# Tuning a minibinder against a deazaflavin-dependent oxidoreductase

How does a small helical protein grip a surface made largely of β-strands? Exposed strand backbone needs well-aligned hydrogen-bond partners, while the side chains around it mix greasy leucine, isoleucine and methionine with charged arginine and glutamate. That is the problem posed by this site on a nitroreductase family deazaflavin-dependent oxidoreductase from a Pseudomonadales bacterium. Every structure and binding outcome here comes from computation, not experiment.

Target sequence: MVEAGIAQTTAATTMPVHAMHGTSRLILITQGRYSGRMEAALLTYRRVGNDYLVIATNEKNRAKPDWYLNLKEEPVVQIELSDAGFHARATTPTGADRIRLLPVVSELSDGHGHAIPRDTAAVLLSPIC

Starting 63-residue minibinder: MDEEFERYRRFYERLEQAARENPDGDANVTRVFEAMGLSDADFRQMVRFVARLDEELRAARRQ

Predicted complex (target, then binder):
């Protein structure tokens, strides 16, 4: 676990993982399910392969955020990053796929609290052409 | 130019405040946009500005 060419200076050692993951944010643009107009949210994300993982946690009124409800109705969304904008398809993994994502979901949740609320939903945003 | 930058900067500051108040650290950009009385004509430009500013500020904190 030591030598991968330059073991002491691998990316993991040079950039603290928490700092890289805890501060990466994107703007998600969804189609409003009531208005039909574009709605935007600023979300913290993590990369999972070529995908972007975000989480949706119920608000005090037990409802999911609007962006989550919007993408359940229209899963083709837009992502804006500092240097690029593109369309993506949103999926909401369940079962074994959700379980495999738990470590990443925990990282996102830890950035804003220590416990994962039971009703936290994971959303994968997969870029399309 | 100074007026546009100040407007965008204030918008970003309101977004940061909203994010701190949410459990996920997220912010509803549209809700802040509407609360500040900004027009749809500015929407996409404002979104792109926020994305760039957010990255620049976080990069500055890393170094």
């Amino acid at each position: 676990m030591v030598e991968a060419g330059i073991a002491q200076t691998t990316a993991a050692t040079t950039m603290p993982v928490h700092a890289m993951h805890g501060t990466s944010r994107l703007i998600l643009i969804t189609q409003g399910r009531y208005s039909g107009r574009m709605e935007a949210a600023l979300l913290t994300y993590r990369r999972v392969g070529n995908d972007y993982l975000v989480i949706a946690t119920n608000e005090k009124n037990r409802a999911k955020p609007d962006w989550y409800l919007n993408l359940k109705e229209e899963p083709v969304v837009q992502i804006e990053l500092s240097d690029a904008g593109f369309h993506a398809r949103a999926t909401t993994p369940t079962g074994a796929d959700r379980i495999r994502l738990l470590p990443v979901v925990s990282e996102l949740s830890d950035g804003h609290g220590h416990a994962i609320p039971r009703d936290t939903a994971a959303v994968l945003l997969s870029p399309i052409c | 130019m100074d007026e546009e930058f100040e407007r965008y900067r204030r918008f970003y500051e309101r977004l940061e405040q909203a994010a701190r108040e949410n459990p996920d650290g997220d912010a509803n950009v549209t809700r802040v946009f509407e609360a500040m009385g900004l027009s749809d004509a500015d929407f996409r430009q404002m979104v792109r500005f926020v994305a760039r500013l957010d990255e620049e500020l976080r990069a500055a904190r890393r170094q």

The binder's first helix sits by target Arg25. A loop and the start of the second helix follow the target strand around Ala40 and Leu42, and the third helix crosses target Met38, Ile27 and Glu80. All mutations are in the binder, and each variant is compared with the baseline, the best design up to that point.

## Arginine 48 to leucine

Is arginine 48 to leucine expected to enhance affinity or reduce it?

Prediction: Expected to enhance it greatly.

Arg48, in the third helix, forms a salt bridge with target Glu80. Leucine rests against that glutamate instead, while binder Leu15 gains contact with target Leu42. Exposed salt bridges compete with water, so a compact nonpolar contact may be worth more here. This variant becomes the baseline.

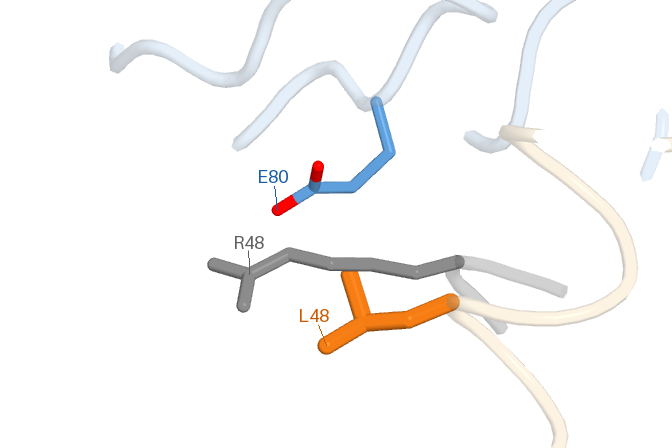
Arginine 48 to leucine beside target Glu80, with the old side chain gray, the new one orange and target residues blue. These views use one predicted model apiece and draw its polar contacts as dashes; only those that persist from model to model count as bonds in the text.

## Alanine 27 to leucine

Does alanine 27 to leucine improve binding, or is it a liability?

Prediction: It's a serious liability.

Ala27, in the loop, makes a backbone-to-backbone hydrogen bond with target Leu42. With leucine, the model cannot place the binder reliably. A larger side chain may be hard to accommodate where the chains come so close.

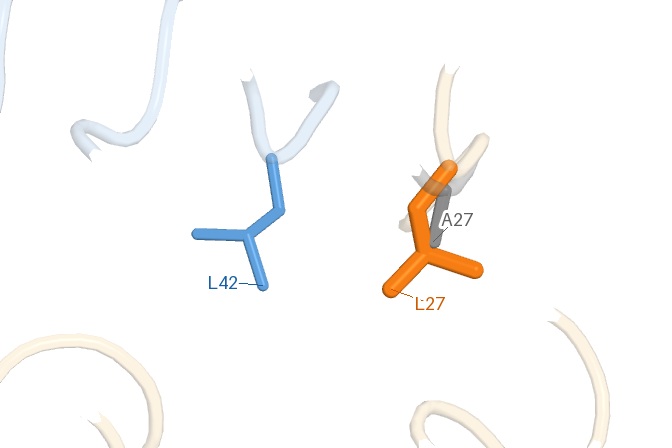
Alanine 27 to leucine, with target Leu42.

## Arginine 31 to glutamate and arginine 52 to glutamine

Does pairing arginine 31 to glutamate with arginine 52 to glutamine favour binding or disfavour it?

Prediction: Strongly disfavours it.

In the second helix, Arg31 forms a salt bridge with target Asp66, whereas glutamate finds no lasting partner. In the third, Arg52 grazes target Leu81 and Ser82, and glutamine grazes only Ser82. The binder also shifts. Charge reversal near an aspartate is a plausible culprit, but the two mutations cannot be separated here.

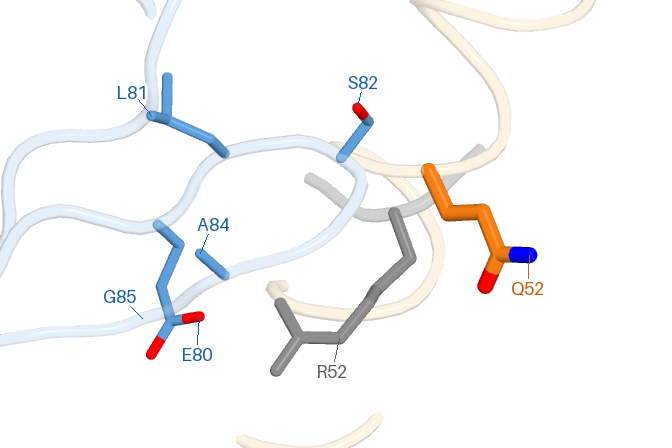
Arginine 52 to glutamine, with target Glu80, Leu81 and Ser82.

## Alanine 19 to isoleucine

Should alanine 19 to isoleucine raise affinity or lower it?

Prediction: Expected to lower it sharply.

Ala19, in the first helix, only brushes target Arg25. Isoleucine yields no dependable binding arrangement, so its contacts are unknown. A light touch need not mean there is room for more bulk.

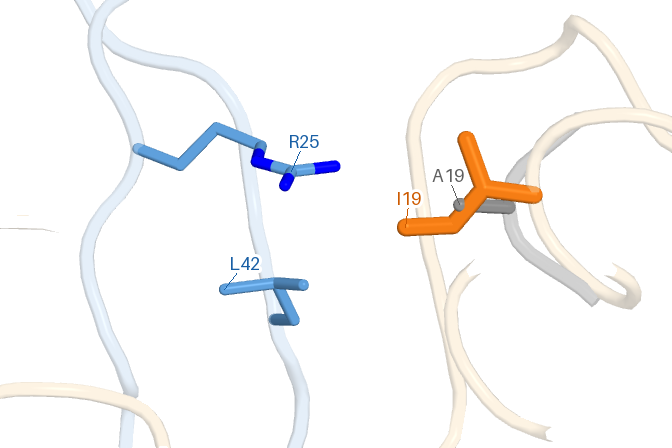
Alanine 19 to isoleucine, overlaid on the baseline pose, with target Arg25 and Leu42.

## Phenylalanine 43 to alanine

Is phenylalanine 43 to alanine a help to binding or a liability?

Prediction: A major liability.

Phe43, in the third helix, lies against target Met38. Trimming it to a methyl group leaves the binder's placement uncertain, suggesting that this patch needs a sizeable nonpolar partner.

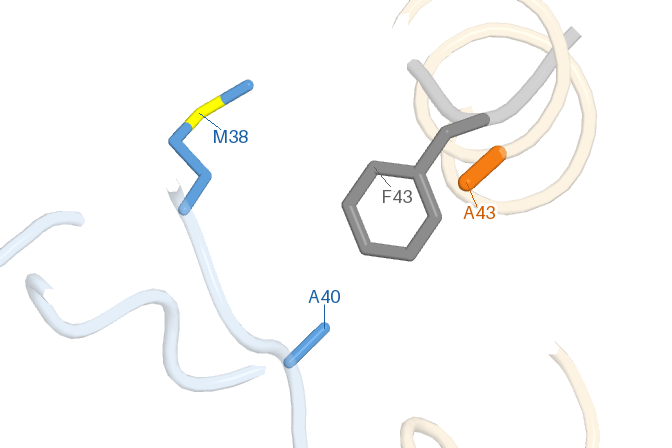
Phenylalanine 43 to alanine, overlaid on the baseline pose, with target Met38 and Ala40.

## Glutamate 16 to isoleucine

Does glutamate 16 to isoleucine work for binding or against it?

Prediction: Heavily against it.

Glu16 reaches from the first helix to form a salt bridge with target Arg25. Isoleucine just skims Arg25 and target Leu42. Unlike the swap at position 48, this one gives up a charge pair for almost no packing, which probably explains the difference.

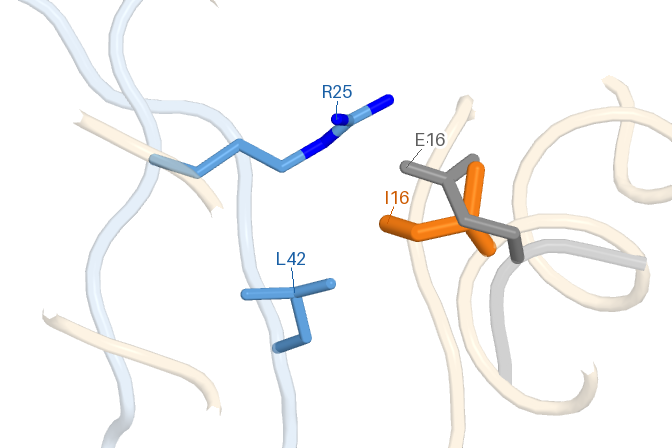
Glutamate 16 to isoleucine, with target Arg25 and Leu42.

## Arginine 52 to isoleucine

Is arginine 52 to isoleucine expected to be affinity-enhancing or affinity-reducing?

Prediction: Expected to be reducing.

Arg52 makes only glancing contact with target Leu81 and Ser82. Isoleucine settles against Ser82, but binder Leu15 loses target Leu42. A small polar serine may offer a hydrocarbon too little to offset that loss.

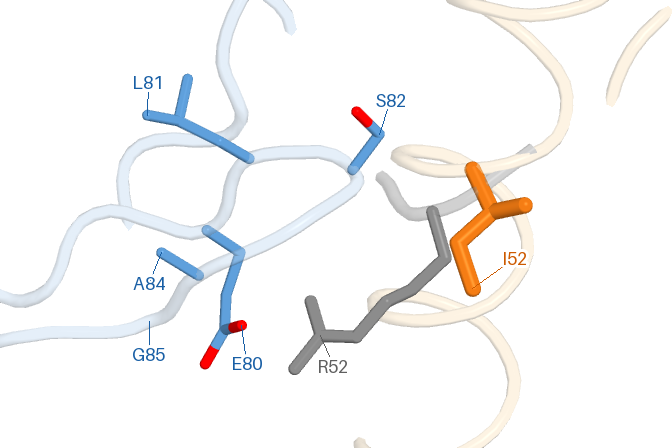
Arginine 52 to isoleucine, with target Glu80, Leu81 and Ser82.

## Arginine 31 to tyrosine

Does arginine 31 to tyrosine improve binding, or is it a liability?

Prediction: It's a severe liability.

Tyrosine cannot reproduce Arg31's salt bridge with target Asp66, and the model reaches no trustworthy complex. Together with the earlier variant carrying glutamate here, this suggests that the positive charge matters.

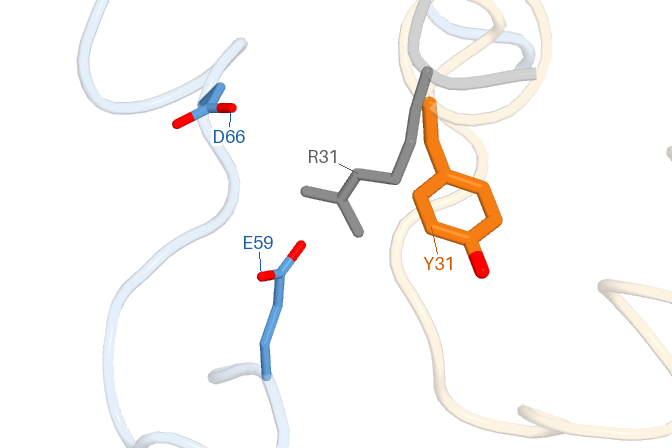
Arginine 31 to tyrosine, overlaid on the baseline pose, with target Glu59 and Asp66.

## Phenylalanine 43 to leucine

Does phenylalanine 43 to leucine favour binding or disfavour it?

Prediction: Neither, it seems.

Leucine keeps the contact with target Met38, and binder Val47 now touches that methionine too. Set beside the alanine result, this implies that nonpolar bulk is needed but an aromatic ring is optional. The baseline keeps phenylalanine.

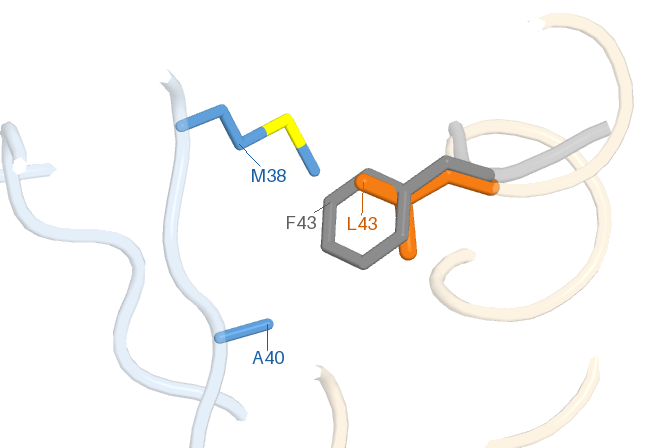
Phenylalanine 43 to leucine, with target Met38 and Ala40.

## Valine 47 to glutamine

Should valine 47 to glutamine strengthen binding or weaken it?

Prediction: Expected to weaken it greatly.

Val47, a helical turn beyond Phe43, sits against target Ile27. Glutamine leaves the docking unresolved. Its amide would probably have to shed water against a hydrocarbon surface that offers no hydrogen bonds in return.

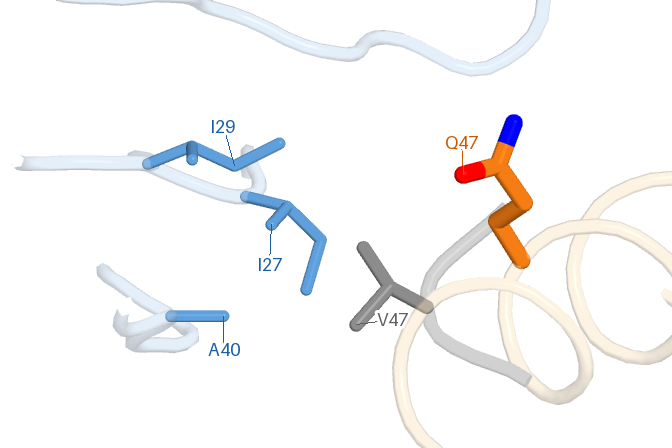
Valine 47 to glutamine, overlaid on the baseline pose, with target Ile27, Ile29 and Ala40.

## Aspartate 26 to glutamine

Does aspartate 26 to glutamine improve binding, or is it a liability?

Prediction: It improves binding.

Asp26, in the loop, touches target Leu43 and hydrogen-bonds to the backbone of target Thr44. Glutamine keeps Leu43 but bonds instead to target Trp67 and the backbone of target Ile55. The binder shifts, its Asp24 meeting Ile55 and its Leu15 leaving target Leu42. A longer, neutral side chain that both donates and accepts hydrogen bonds appears to suit this partly greasy spot. Gln26 joins Leu48 in the baseline.

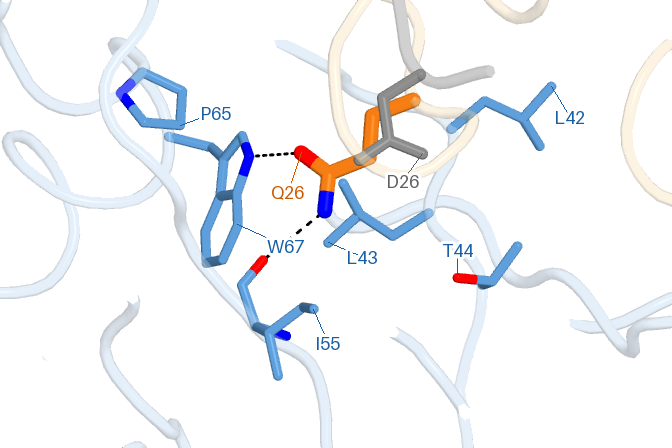
Aspartate 26 to glutamine, with target Leu43, Thr44, Ile55 and Trp67.

## Leucine 48 to arginine

Does leucine 48 to arginine favour binding or disfavour it?

Prediction: Strongly disfavours it.

The salt bridge with target Glu80 returns, and there are other gains, including a hydrogen bond from binder Arg44 to target Gln78. But binder Arg31 loses its bridge to target Asp66, and binder Asp24 leaves target Ile55. Leucine is thus preferred at 48 with either residue at 26, perhaps partly through how it seats the whole binder.

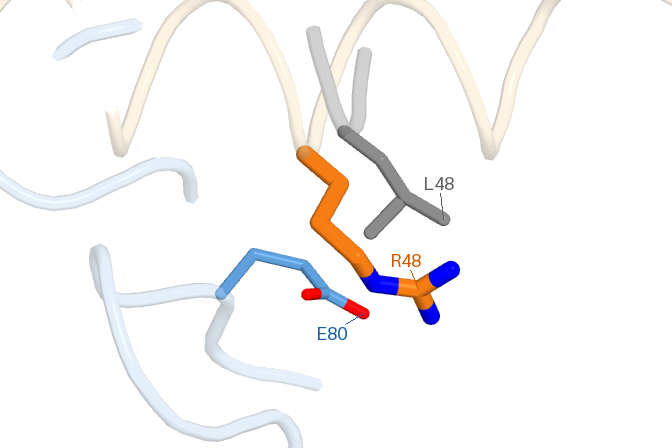
Leucine 48 to arginine, with target Glu80.

## Threonine 30 to valine and glutamine 63 to valine

Are threonine 30 to valine and glutamine 63 to valine, together, expected to enhance affinity or reduce it?

Prediction: Expected to reduce it sharply.

Thr30, in the second helix, leans on target Glu39 and bonds to the backbone of target Ala40 through both its own backbone and its hydroxyl. Gln63, at the binder's tip, just reaches target Ala12. The double variant has no reliable placement. Valine mimics threonine's shape without the hydroxyl, a likely cost, though position 63 could also contribute.

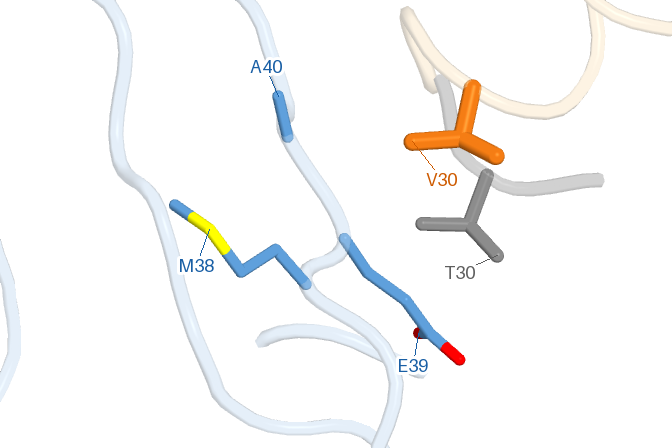
Threonine 30 to valine, with target Met38, Glu39 and Ala40.

## Alanine 19 to tyrosine

Is alanine 19 to tyrosine an asset or a liability for binding?

Prediction: It's a liability.

Where alanine only brushes target Arg25, tyrosine lies against Arg25 and target Leu42 and hydrogen-bonds to target Thr44. Binder Leu15 also regains Leu42. However, the binder moves, and its Asp24, Val50 and Glu55 lose target Ile55, Ile27 and Ser82, respectively. As with isoleucine, extra bulk here seems to disturb the overall fit.

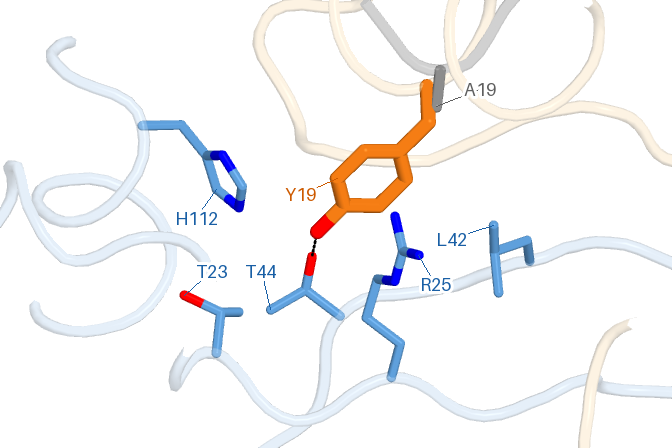
Alanine 19 to tyrosine, with target Arg25, Leu42 and Thr44.

## Proline 23 to tyrosine

Does proline 23 to tyrosine favour binding or disfavour it?

Prediction: Disfavours it by a wide margin.

Pro23, in the loop, skims target Thr57, Asn58 and Asp110. Tyrosine reaches target Pro117, and binder Leu15 regains target Leu42. These contacts do not explain the drop; proline's rigidity may help shape the loop.

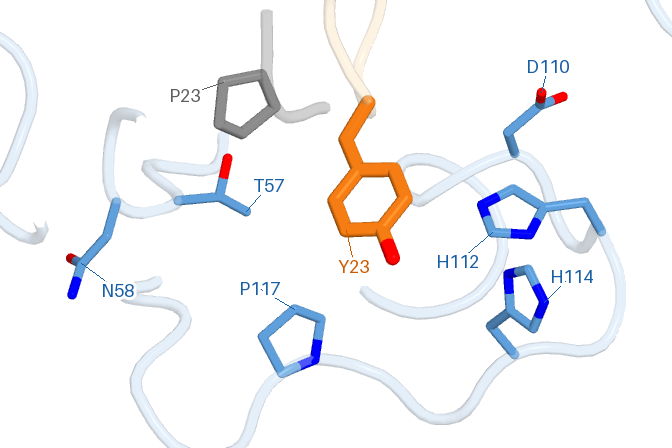
Proline 23 to tyrosine, with target Thr57, Asn58, Asp110 and Pro117.

## Threonine 30 to glutamate

Is threonine 30 to glutamate expected to raise affinity or lower it?

Prediction: Expected to lower it greatly.

Thr30's hydroxyl bonds to the backbone of target Ala40, next to target Glu39. With glutamate, no convincing complex emerges. Like valine, it lacks the hydroxyl, and it may also be repelled by Glu39. This time position 30 alone accounts for the loss.

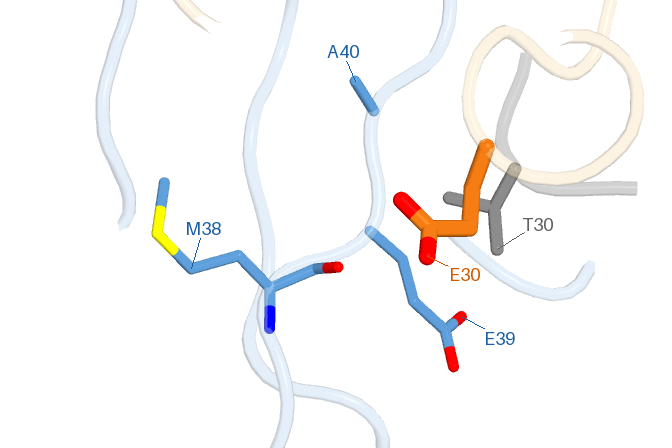
Threonine 30 to glutamate, with target Met38, Glu39 and Ala40.

## Alanine 27 to isoleucine

Does alanine 27 to isoleucine improve binding, or is it a liability?

Prediction: It's a large liability.

Isoleucine keeps the backbone bond to target Leu42 and adds side-chain contact with it. Yet the binder shifts: its Pro23 and Gln26 gain hydrogen bonds to target His112 and Thr57, while its Asp24 loses both target Ile55 and its bond to Thr57. Taken with leucine, this suggests the loop sits best with a small residue here.

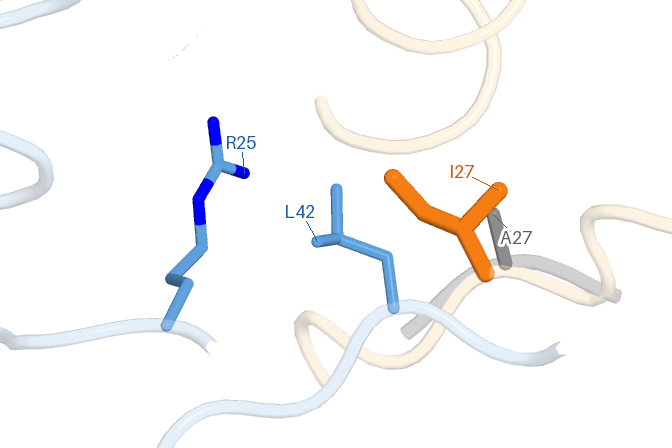
Alanine 27 to isoleucine, with target Arg25 and Leu42.

## Arginine 58 to leucine

Does arginine 58 to leucine work for binding or against it?

Prediction: Strongly against it.

Arg58, late in the third helix, touches target Thr23 and hydrogen-bonds to its backbone, despite lying near the like-charged target Arg25. Leucine removes that repulsion but only grazes target Gly22 and Thr23. The binder shifts and loses packing against target Ile55, Glu39 and Ile27. The hydrogen bond may be anchoring this end of the helix.

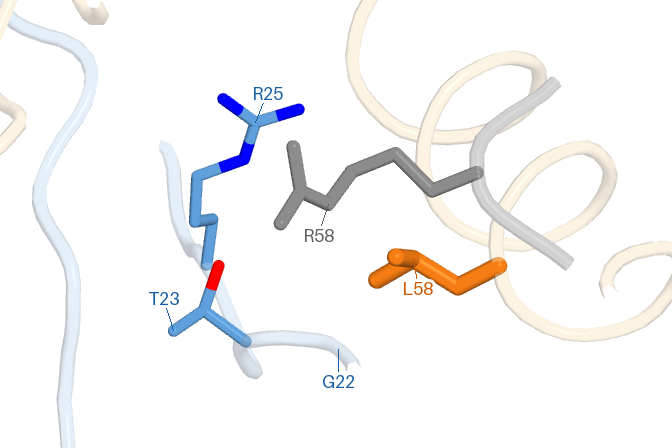
Arginine 58 to leucine, with target Gly22, Thr23 and Arg25.

## Phenylalanine 43 to tryptophan and arginine 58 to glutamine

Are phenylalanine 43 to tryptophan and arginine 58 to glutamine, together, expected to enhance affinity or reduce it?

Prediction: Expected to enhance it.

In this baseline Phe43 rests on target Ala40, while tryptophan spreads across target Ile29, Met38, Glu39 and Ala40. Gln58 keeps the hydrogen bond to the backbone of target Thr23 and lies against target Arg25 without a competing charge. The binder shifts, and its Asp54 also nestles against Arg25. Broader packing and reduced repulsion could both help, but neither mutation is tested alone. Both are carried forward.

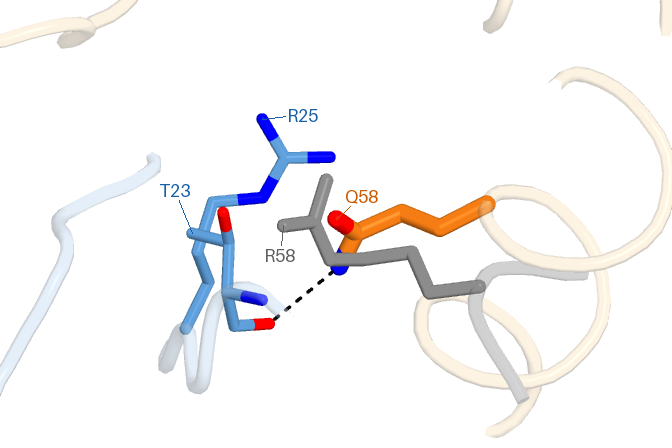
Arginine 58 to glutamine, with target Thr23 and Arg25.

## The resulting design

The best design overall combines Gln26, Trp43, Leu48 and Gln58. Its interface is modelled with confidence, and it is predicted to bind far better than the starting sequence.

Its sequence: MDEEFERYRRFYERLEQAARENPDGQANVTRVFEAMGLSDADWRQMVLFVARLDEELQAARRQ

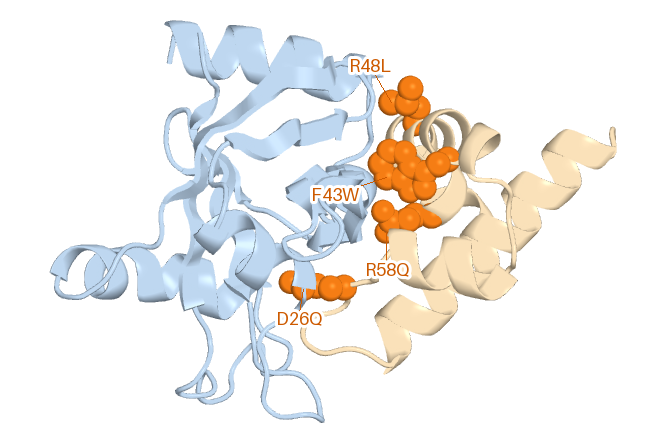
The whole complex, with the target pale blue, the binder pale orange and side chains that differ from the start as orange spheres.

## What this target wants from a binder

The predictions favour close backbone pairing with target Ala40 and Leu42, supplied by binder Ala27, Val29 and Thr30. Position 27 does best small, and position 30 with its hydroxyl. Nearby, proline is preferred to tyrosine at 23, and glutamine at 26 offers a neutral amide to target Trp67 and the Ile55 backbone.

Along the third helix, they favour nonpolar side chains: a large one at binder position 43 over target Met38 and Ala40, valine at 47 against target Ile27, and leucine at 48 against target Glu80. Position 58 appears to need a hydrogen-bond donor for the target Thr23 backbone, and glutamine serves in combination with Trp43.

Charge is favoured selectively. Binder Glu16 with target Arg25 and binder Arg31 with target Asp66 look worth keeping, whereas a salt bridge from position 48 does not. The predictions argue against bulk at binder positions 19 and 27, alanine at 43, glutamine at 47 and isoleucine at 52. Above all, they caution against judging a mutation by its own new contacts, since several variants gain locally while the rest of the interface loosens.